Substitutions in a nanobody against an ABM domain-containing protein

An aspartate sits directly beside an arginine on one strand of the target, a bacterial ABM domain-containing protein, so that a binder meets opposite charges at neighbouring positions. Around that pair, the site takes in nonpolar strand residues, a helical stretch and several loops.

Target sequence: MTNTTDQIVLIVAFDPMPGRKEAFREHLFALVRAMSKEPHFVNTIVHDDLNHADRLVLYEIWSGTRERWLREEPQKPYRKTYEEGLPGLLADRIVQWMVPVAEWGSSLTAHIQGE

Starting nanobody sequence: EVQLVESGGGVVQPGGSLRLSCAASGFPLFSRIMYWYRQAAGIERELIASIDGFGYRKYVDSVKGRFTISRDNSENTMYLQMNSLRAEDTGLYYCAKYIVIYDGPGGRGSPVEIVWGQGTLVTVSS

Co-folded model of the target and the binder:
Amino acid sequence: MTNTTDQIVLIVAFDPMPGRKEAFREHLFALVRAMSKEPHFVNTIVHDDLNHADRLVLYEIWSGTRERWLREEPQKPYRKTYEEGLPGLLADRIVQWMVPVAEWGSSLTAHIQGE
Amino acid sequence: EVQLVESGGGVVQPGGSLRLSCAASGFPLFSRIMYWYRQAAGIERELIASIDGFGYRKYVDSVKGRFTISRDNSENTMYLQMNSLRAEDTGLYYCAKYIVIYDGPGGRGSPVEIVWGQGTLVTVSS
């Protein structure tokens, strides 16, 4: 049985500490800019949550498996720096792991090999 | 309603081991940041370990290498395996979860609240 899934989706909700949303957002954007250069990075959208004014939500698409992500991405120096900066900025983080099943409209889950 | 129930405390000799449990209800434990705290008599509660939805585990220096945090997602339960126990590990052990409360649709987050369990007592004595 061959595993044909070559992409995963992360949905990550962030609740910043009170009064720290802007500082946390800048910290998060630094992470996103760095991770967007990774070979397995496909796409990320950062959202404000219309129902929770201080909450930020990432929708992330990566190629490869959850097991690859967990093995390799936490080891990146910029991600260690990001995690070290979270105390005092972030109160809660909610993580969901998913696999794309189908897509209509934009081709966000497509990966183009090349330059 | 978020609820946390600790268990597994007891009396143990120095060098011994215990495994504490934290059963969670009202939320899926595997996707959130969860904490272990302890409190010795006459002292403020101190953070000792955490685990998050990515599986990152963090420990304070005094317990690194001796304590291991883990979880069982099917039972919605977090554990603290405590090895090589010392007299200074004696205290009440609590699991905890931070909660941000929003004041209605589109509202800002309230100050962070902490949900605690009732605690489980660990006594390390010869």

No experiment stands behind the structures or binding outcomes described here; all are computed predictions. Residues are numbered sequentially along each chain, without an antibody numbering scheme.

At the start, the binder's CDR1 lay along the target strand from Asp92 to Val95, CDR2 reached toward target Trp69 and Glu83, and CDR3 extended to target Asp15 and the loop from Asn51 to Asp54. Each candidate was made from the working design, meaning the best so far, and compared with it.

S110Y was placed about level with the starting design in predicted binding. Binder Ser110, in CDR3, only grazed target Pro18, whereas the tyrosine rested against it. Aromatic rings often sit well on proline, but the backbone hydrogen bond between binder Gly106 and target Asn51 disappeared, so gain and loss may have cancelled. The substitution was not kept.

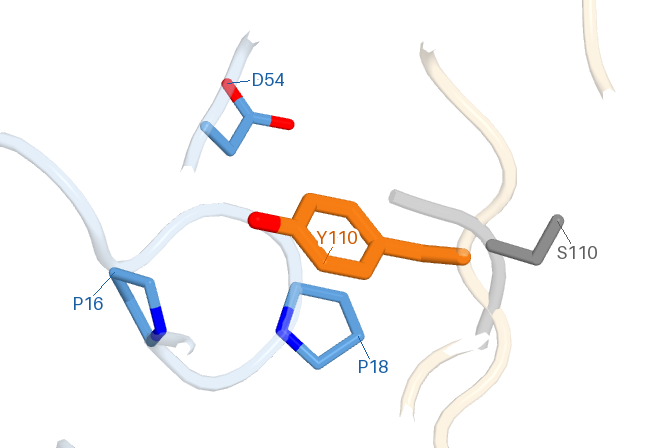
S110Y is shown with target Pro16, Pro18 and Asp54, with the old side chain in gray, the new one in orange and target residues in blue. Each close-up shows one of several predicted models, with close polar atoms joined by dashes; the text follows the consensus of the predictions, so the two can differ.

G106D was flagged as making little difference to predicted affinity. The new CDR3 aspartate found no lasting partner, and the glycine's backbone hydrogen bond to target Asn51 was lost. Binder Arg108 and Gly109 also let go of target Asp54, which cost a salt bridge. That these losses mattered so little suggests this stretch contributed only modestly as it then lay. Gly106 stayed.

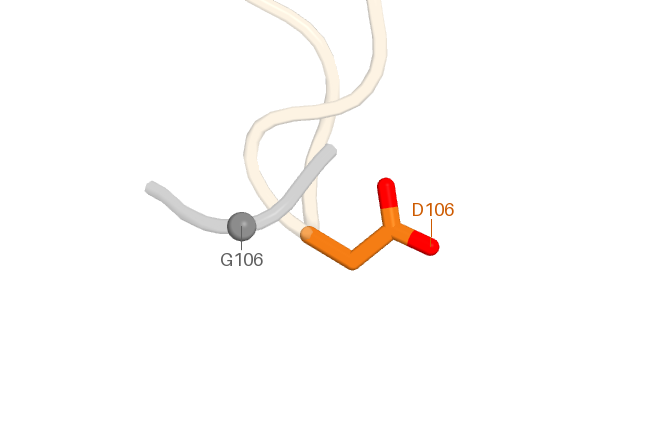
G106D is shown with the old binder laid onto the new pose and no target residue close enough to draw.

K97S seemed to hurt predicted binding. Binder Lys97, at the base of CDR3, had formed a salt bridge with target Asp92, which a short, neutral serine cannot reproduce. The candidate could not be placed on the target with confidence, so its contacts are unknown and the missing charge pair is only a likely explanation. Lys97 was retained.

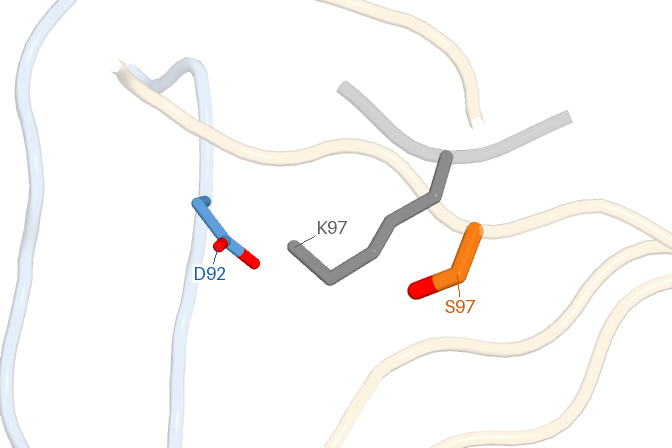
K97S is shown with target Asp92.

D52A was predicted to make the binder far more potent, and it gave the new working design. Binder Asp52, in CDR2, had formed a salt bridge with target Arg93 but also sat close to the negative charge of target Glu83. Alanine only brushed those residues. CDR1 shifted as well: binder Phe30 met target Val95, and binder Ser31 and Arg32 gained hydrogen bonds to target Arg93. In exchange, Ser31 lost its backbone bond to target Val95, and binder Ile33 left target Asp92 and Arg93. Relief of the repulsion, together with this rearrangement, probably outweighed the lost salt bridge. A charge pair has to be judged along with its neighbours.

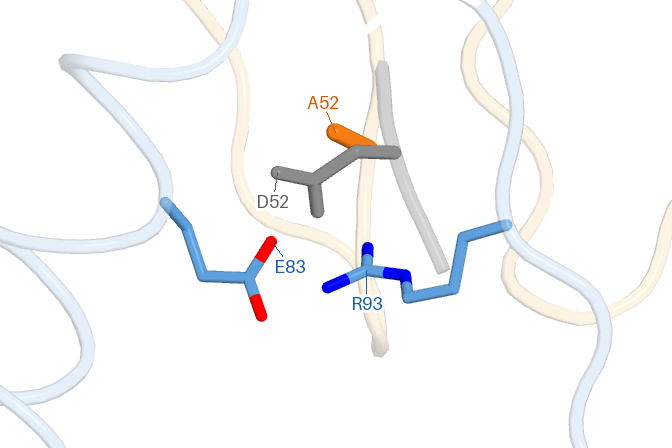
D52A is shown with target Glu83 and Arg93, with the old binder laid onto the new pose.

For G104A, the computed call was no real difference. Binder Gly104, in CDR3, had only skimmed target Asn51, and alanine made no persistent contact. The added methyl group apparently had nothing to fill or disturb, and it was not carried forward.

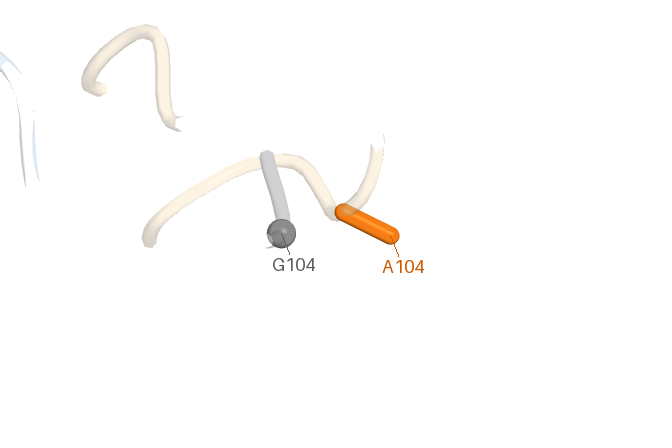
G104A is shown with no target residue near enough to draw.

G53D + Y56Q + K97F, computed against the working design, came out strongly negative for binding. In CDR2, Gly53 had made a backbone hydrogen bond to target Glu83; the aspartate instead paired with target Arg93 and lay against Val95. Binder Tyr56 had rested on the helical target residues Lys80 and Glu83, while glutamine made only glancing contact with Pro74 and Glu83. Phenylalanine at binder position 97 gave up the salt bridge to target Asp92 and found no replacement.

CDR1 also lost the contacts it had gained with D52A, although binder Ser31 recovered its bond to target Val95 and binder Phe54 gained contact with Val95 and Trp97. The result fitted the earlier cost of removing Lys97, but no single substitution can be blamed. All were dropped.

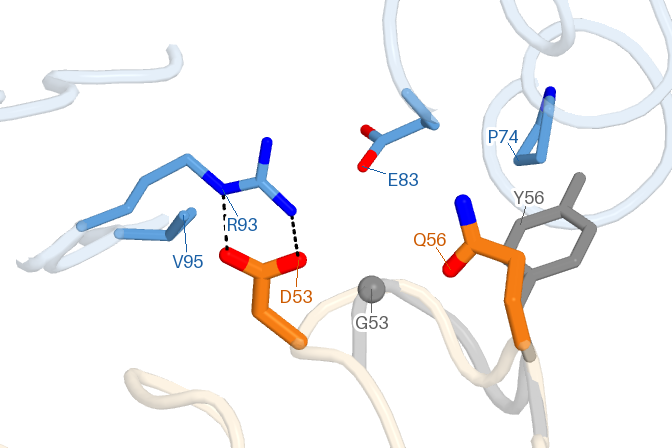
Y56Q and G53D are shown with target Pro74, Glu83, Arg93 and Val95, with the old binder laid onto the new pose.

A52S ranked about even with the working design in the predictions. The serine formed a hydrogen bond to target Glu83, which alanine had scarcely reached. A polar group must give up water to make such a bond, which may be why nothing was gained. Binder position 52 appeared to accept either small, uncharged residue, and alanine remained.

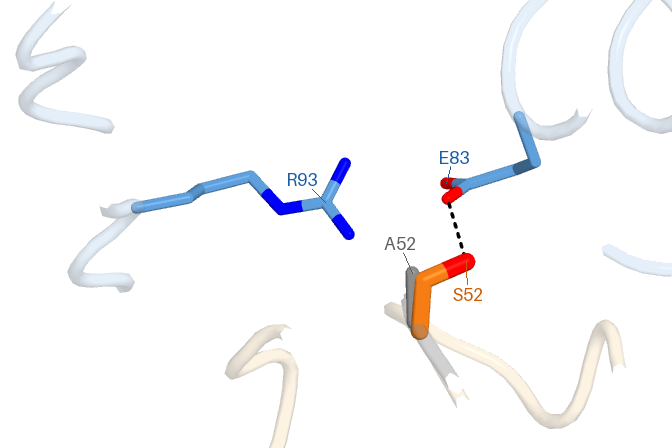
A52S is shown with target Glu83 and Arg93.

G53Y was flagged for a predicted loss of affinity. The tyrosine lay against target Arg93 and Val95, but the glycine's backbone hydrogen bond to target Glu83 was gone. Binder Ser31 also replaced Phe30 against target Val95. A large side chain may have disturbed the fit of CDR2 by more than its added contact could repay. Gly53 was kept.

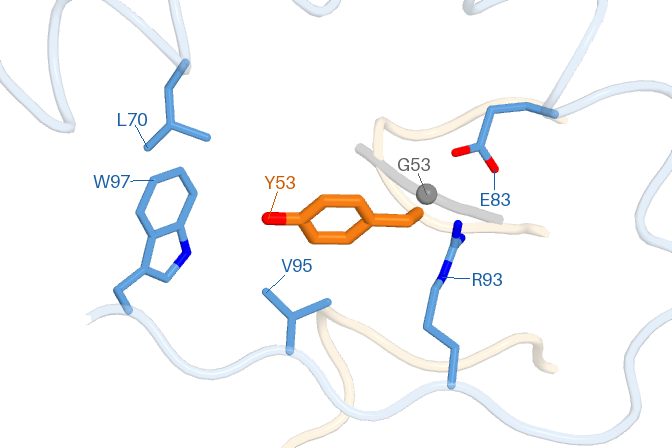
G53Y is shown with target Leu70, Glu83, Arg93, Val95 and Trp97.

K58N + G104S + R108V appeared to weaken modelled binding. Binder Lys58 in CDR2, and Gly104 and Arg108 in CDR3, had been in marginal contact with target Glu84, Asn51 and Ala53, respectively. None of their replacements held a contact. Elsewhere, binder Phe30 left target Val95, and the backbone hydrogen bonds from binder Gly53 and Gly106 to target Glu83 and Asn51 were lost. Removing positive charges near acidic parts of the target may have contributed, but the effects could not be separated. The candidate was set aside.

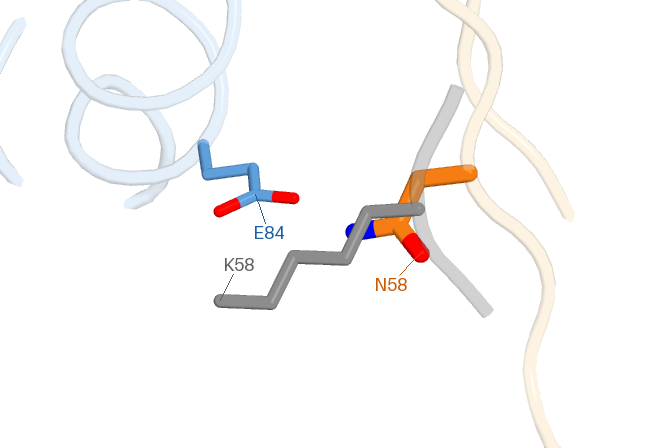
K58N is shown with target Glu84.

R32D was predicted to leave the binder far less potent. Binder Arg32, in CDR1, had formed a salt bridge with target Asp92, hydrogen-bonded to the backbone of Arg93 and leaned on Ile94. Aspartate put a negative charge beside Asp92 instead. It did pair with target Arg93, but binder Ser31 and Gly53 lost their hydrogen bonds to target Arg93 and Glu83. As at position 52, a salt bridge to Arg93 seemed poor compensation for a like charge nearby. Arg32 stayed.

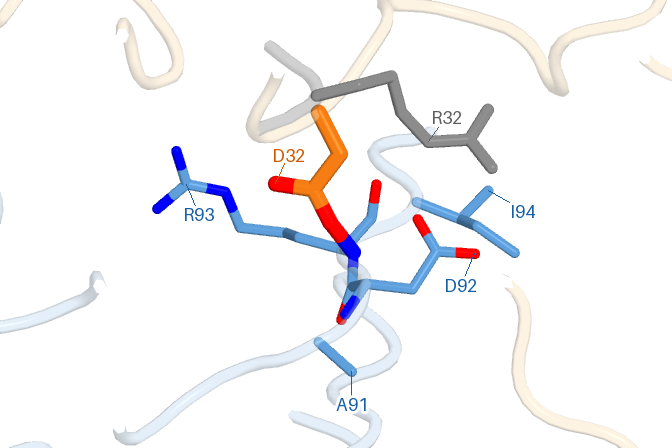
R32D is shown with target Ala91, Asp92, Arg93 and Ile94.

For G104S alone, the prediction was essentially no change. Serine skimmed target Asn51 much as glycine had, and binder Tyr102 lost its close packing against target Asp15 at no evident cost. This suggests that the earlier loss with K58N + G104S + R108V came from the other substitutions or from the combination. The serine was not adopted.

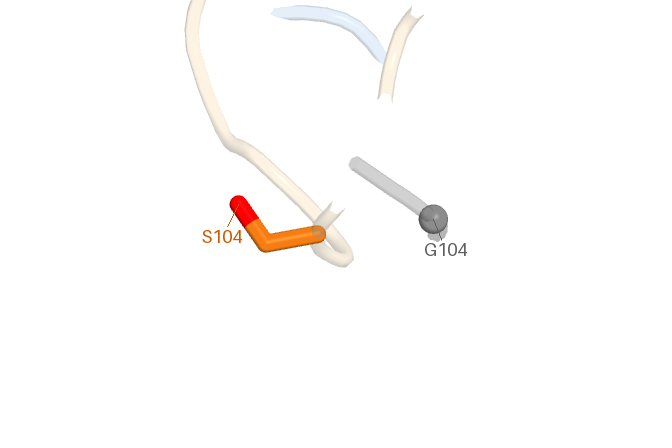
G104S is shown with no target residue within drawing distance.

S31F, computed against the working design, was positive for binding and was carried forward. The phenylalanine preserved this CDR1 position's backbone hydrogen bond to target Arg93 and added side-chain contact with Arg93 and Val95. Binder Ile33 also reached target Leu86, while binder Phe30 left Val95. The ring probably helped by covering the valine and the nonpolar stem of the arginine, a surface that serine was too small to bury.

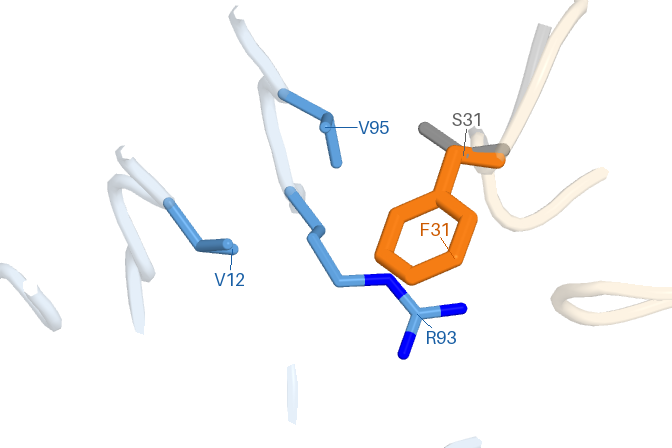
S31F is shown with target Val12, Arg93 and Val95.

Y98W fell below the working design in predicted binding. Both the tyrosine and the tryptophan at this CDR3 position sat against target Met17 and Ala91, so the contacts did not explain the loss. The larger ring may simply have fitted less well. Tyr98 was retained.

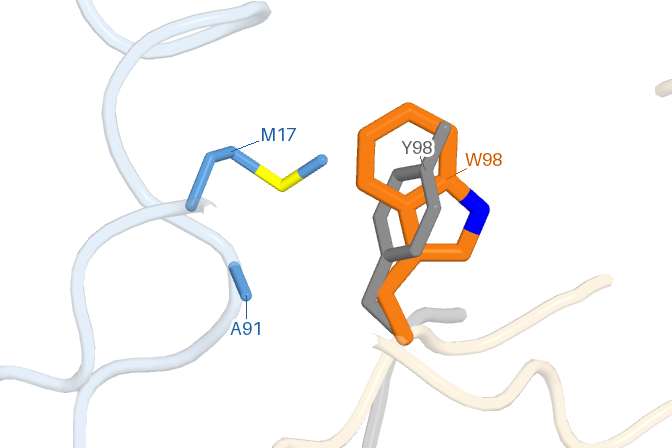
Y98W is shown with target Met17 and Ala91.

F31T + G107F + V112L was flagged for a large drop in predicted affinity. Binder Thr31 kept the backbone hydrogen bond to target Arg93 and the contact with Val95, but no longer lay against the arginine. In CDR3, Phe107 only brushed target Ala53, where glycine had made a backbone hydrogen bond. Binder Leu112 touched target Met17 and Pro18, whereas valine had touched Pro18 and Ala91. Binder Ile33, Tyr56 and Arg108 also lost packing against target Leu86, Arg79 and Asp54, respectively. Removing the Phe31 ring plausibly played a part, but losses were spread across all the CDRs and no substitution was isolated. None was kept.

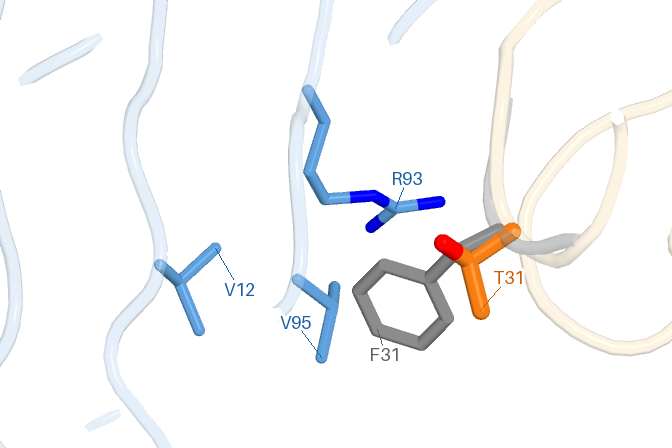
F31T is shown with target Val12, Arg93 and Val95.

R108T + S110Y + P111T seemed to help predicted binding, and this candidate became the working design. Binder Arg108 had lain against target Asp54 and formed a salt bridge with it; threonine merely grazed Ala53. Binder Tyr110, replacing a serine with no stable contact, settled onto target Ala53 and Asp54 and hydrogen-bonded to the latter. Neither proline nor threonine at binder position 111 engaged the target. Hydrogen bonds from binder Tyr102, Gly106 and Gly107 to the backbone of target Arg55, Asn51 and Ala53 were lost.

S110Y alone had been neutral in the starting design, where its ring met target Pro18 instead. Removing the long arginine and the rigid proline may have let it reach a better spot, though the earlier substitutions could also have mattered. The gain belongs to the set as a whole.

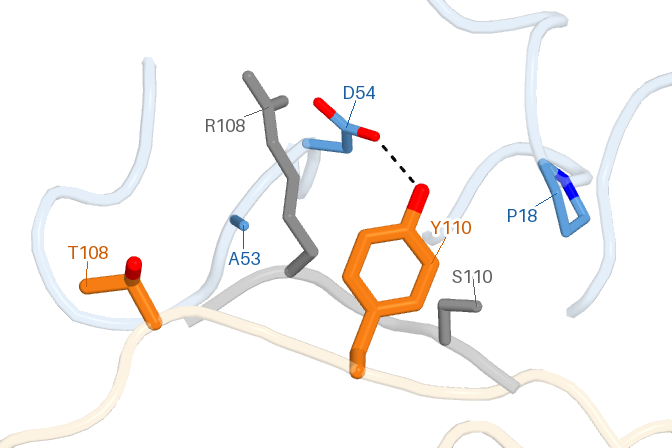
S110Y and R108T are shown with target Pro18, Ala53 and Asp54.

K97N was predicted to render the binder less potent. The asparagine held no target contact, so the salt bridge to target Asp92 was lost. Binder Arg32 also lost its hydrogen bond to the backbone of target Arg93, and binder Val112 left target Met17. Binder Tyr35 and Tyr56 gained hydrogen bonds to the backbone of target Gly88 and Pro74, and binder Ala52 closed on target Glu83, but these evidently did not compensate. Like K97S, this pointed to a need for positive charge at position 97, and the lysine stayed.

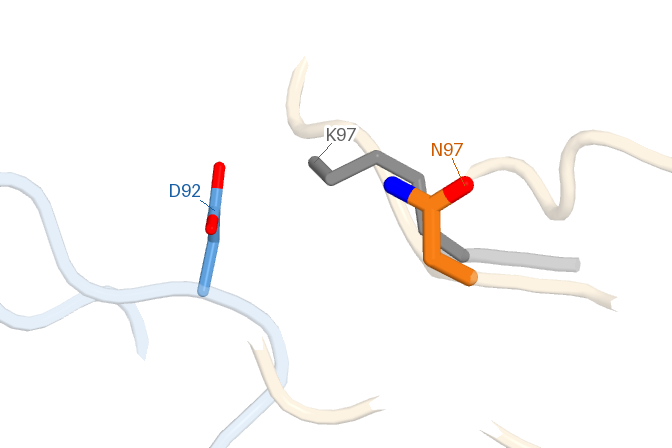
K97N is shown with target Asp92.

The best design overall therefore carried S31F + D52A + R108T + S110Y + P111T. Its predicted binding was far better than that of the start, and its interface was modelled with confidence.

Final sequence: EVQLVESGGGVVQPGGSLRLSCAASGFPLFFRIMYWYRQAAGIERELIASIAGFGYRKYVDSVKGRFTISRDNSENTMYLQMNSLRAEDTGLYYCAKYIVIYDGPGGTGYTVEIVWGQGTLVTVSS

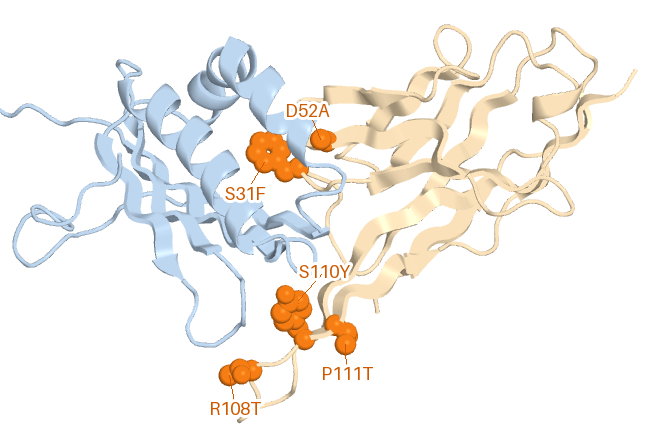
The whole final complex is shown with the target in pale blue, the binder in pale orange and the side chains that differ from the start as orange spheres.

Taken together, the predictions favored positive charge facing target Asp92, supplied by binder Arg32 and Lys97; every candidate that replaced either fared worse. They favored an aromatic ring at binder position 31 over target Arg93 and Val95. Beside target Glu83, they preferred a small, neutral residue at binder position 52 and glycine at 53. In CDR3, they preferred tyrosine to tryptophan at 98, and favored Tyr110 against target Ala53 and Asp54 when it came with Thr108 and Thr111. Binder Phe54 and Tyr56 covered the target's helical stretch and Tyr102 met target Asp15, though none of these was tested alone. Binder positions 104 and 106 tolerated the single substitutions tried without benefiting from them.

The predictions argued against acidic side chains near target Asp92 or Glu83, even ones able to pair with target Arg93, and against added bulk at binder positions 53 and 98.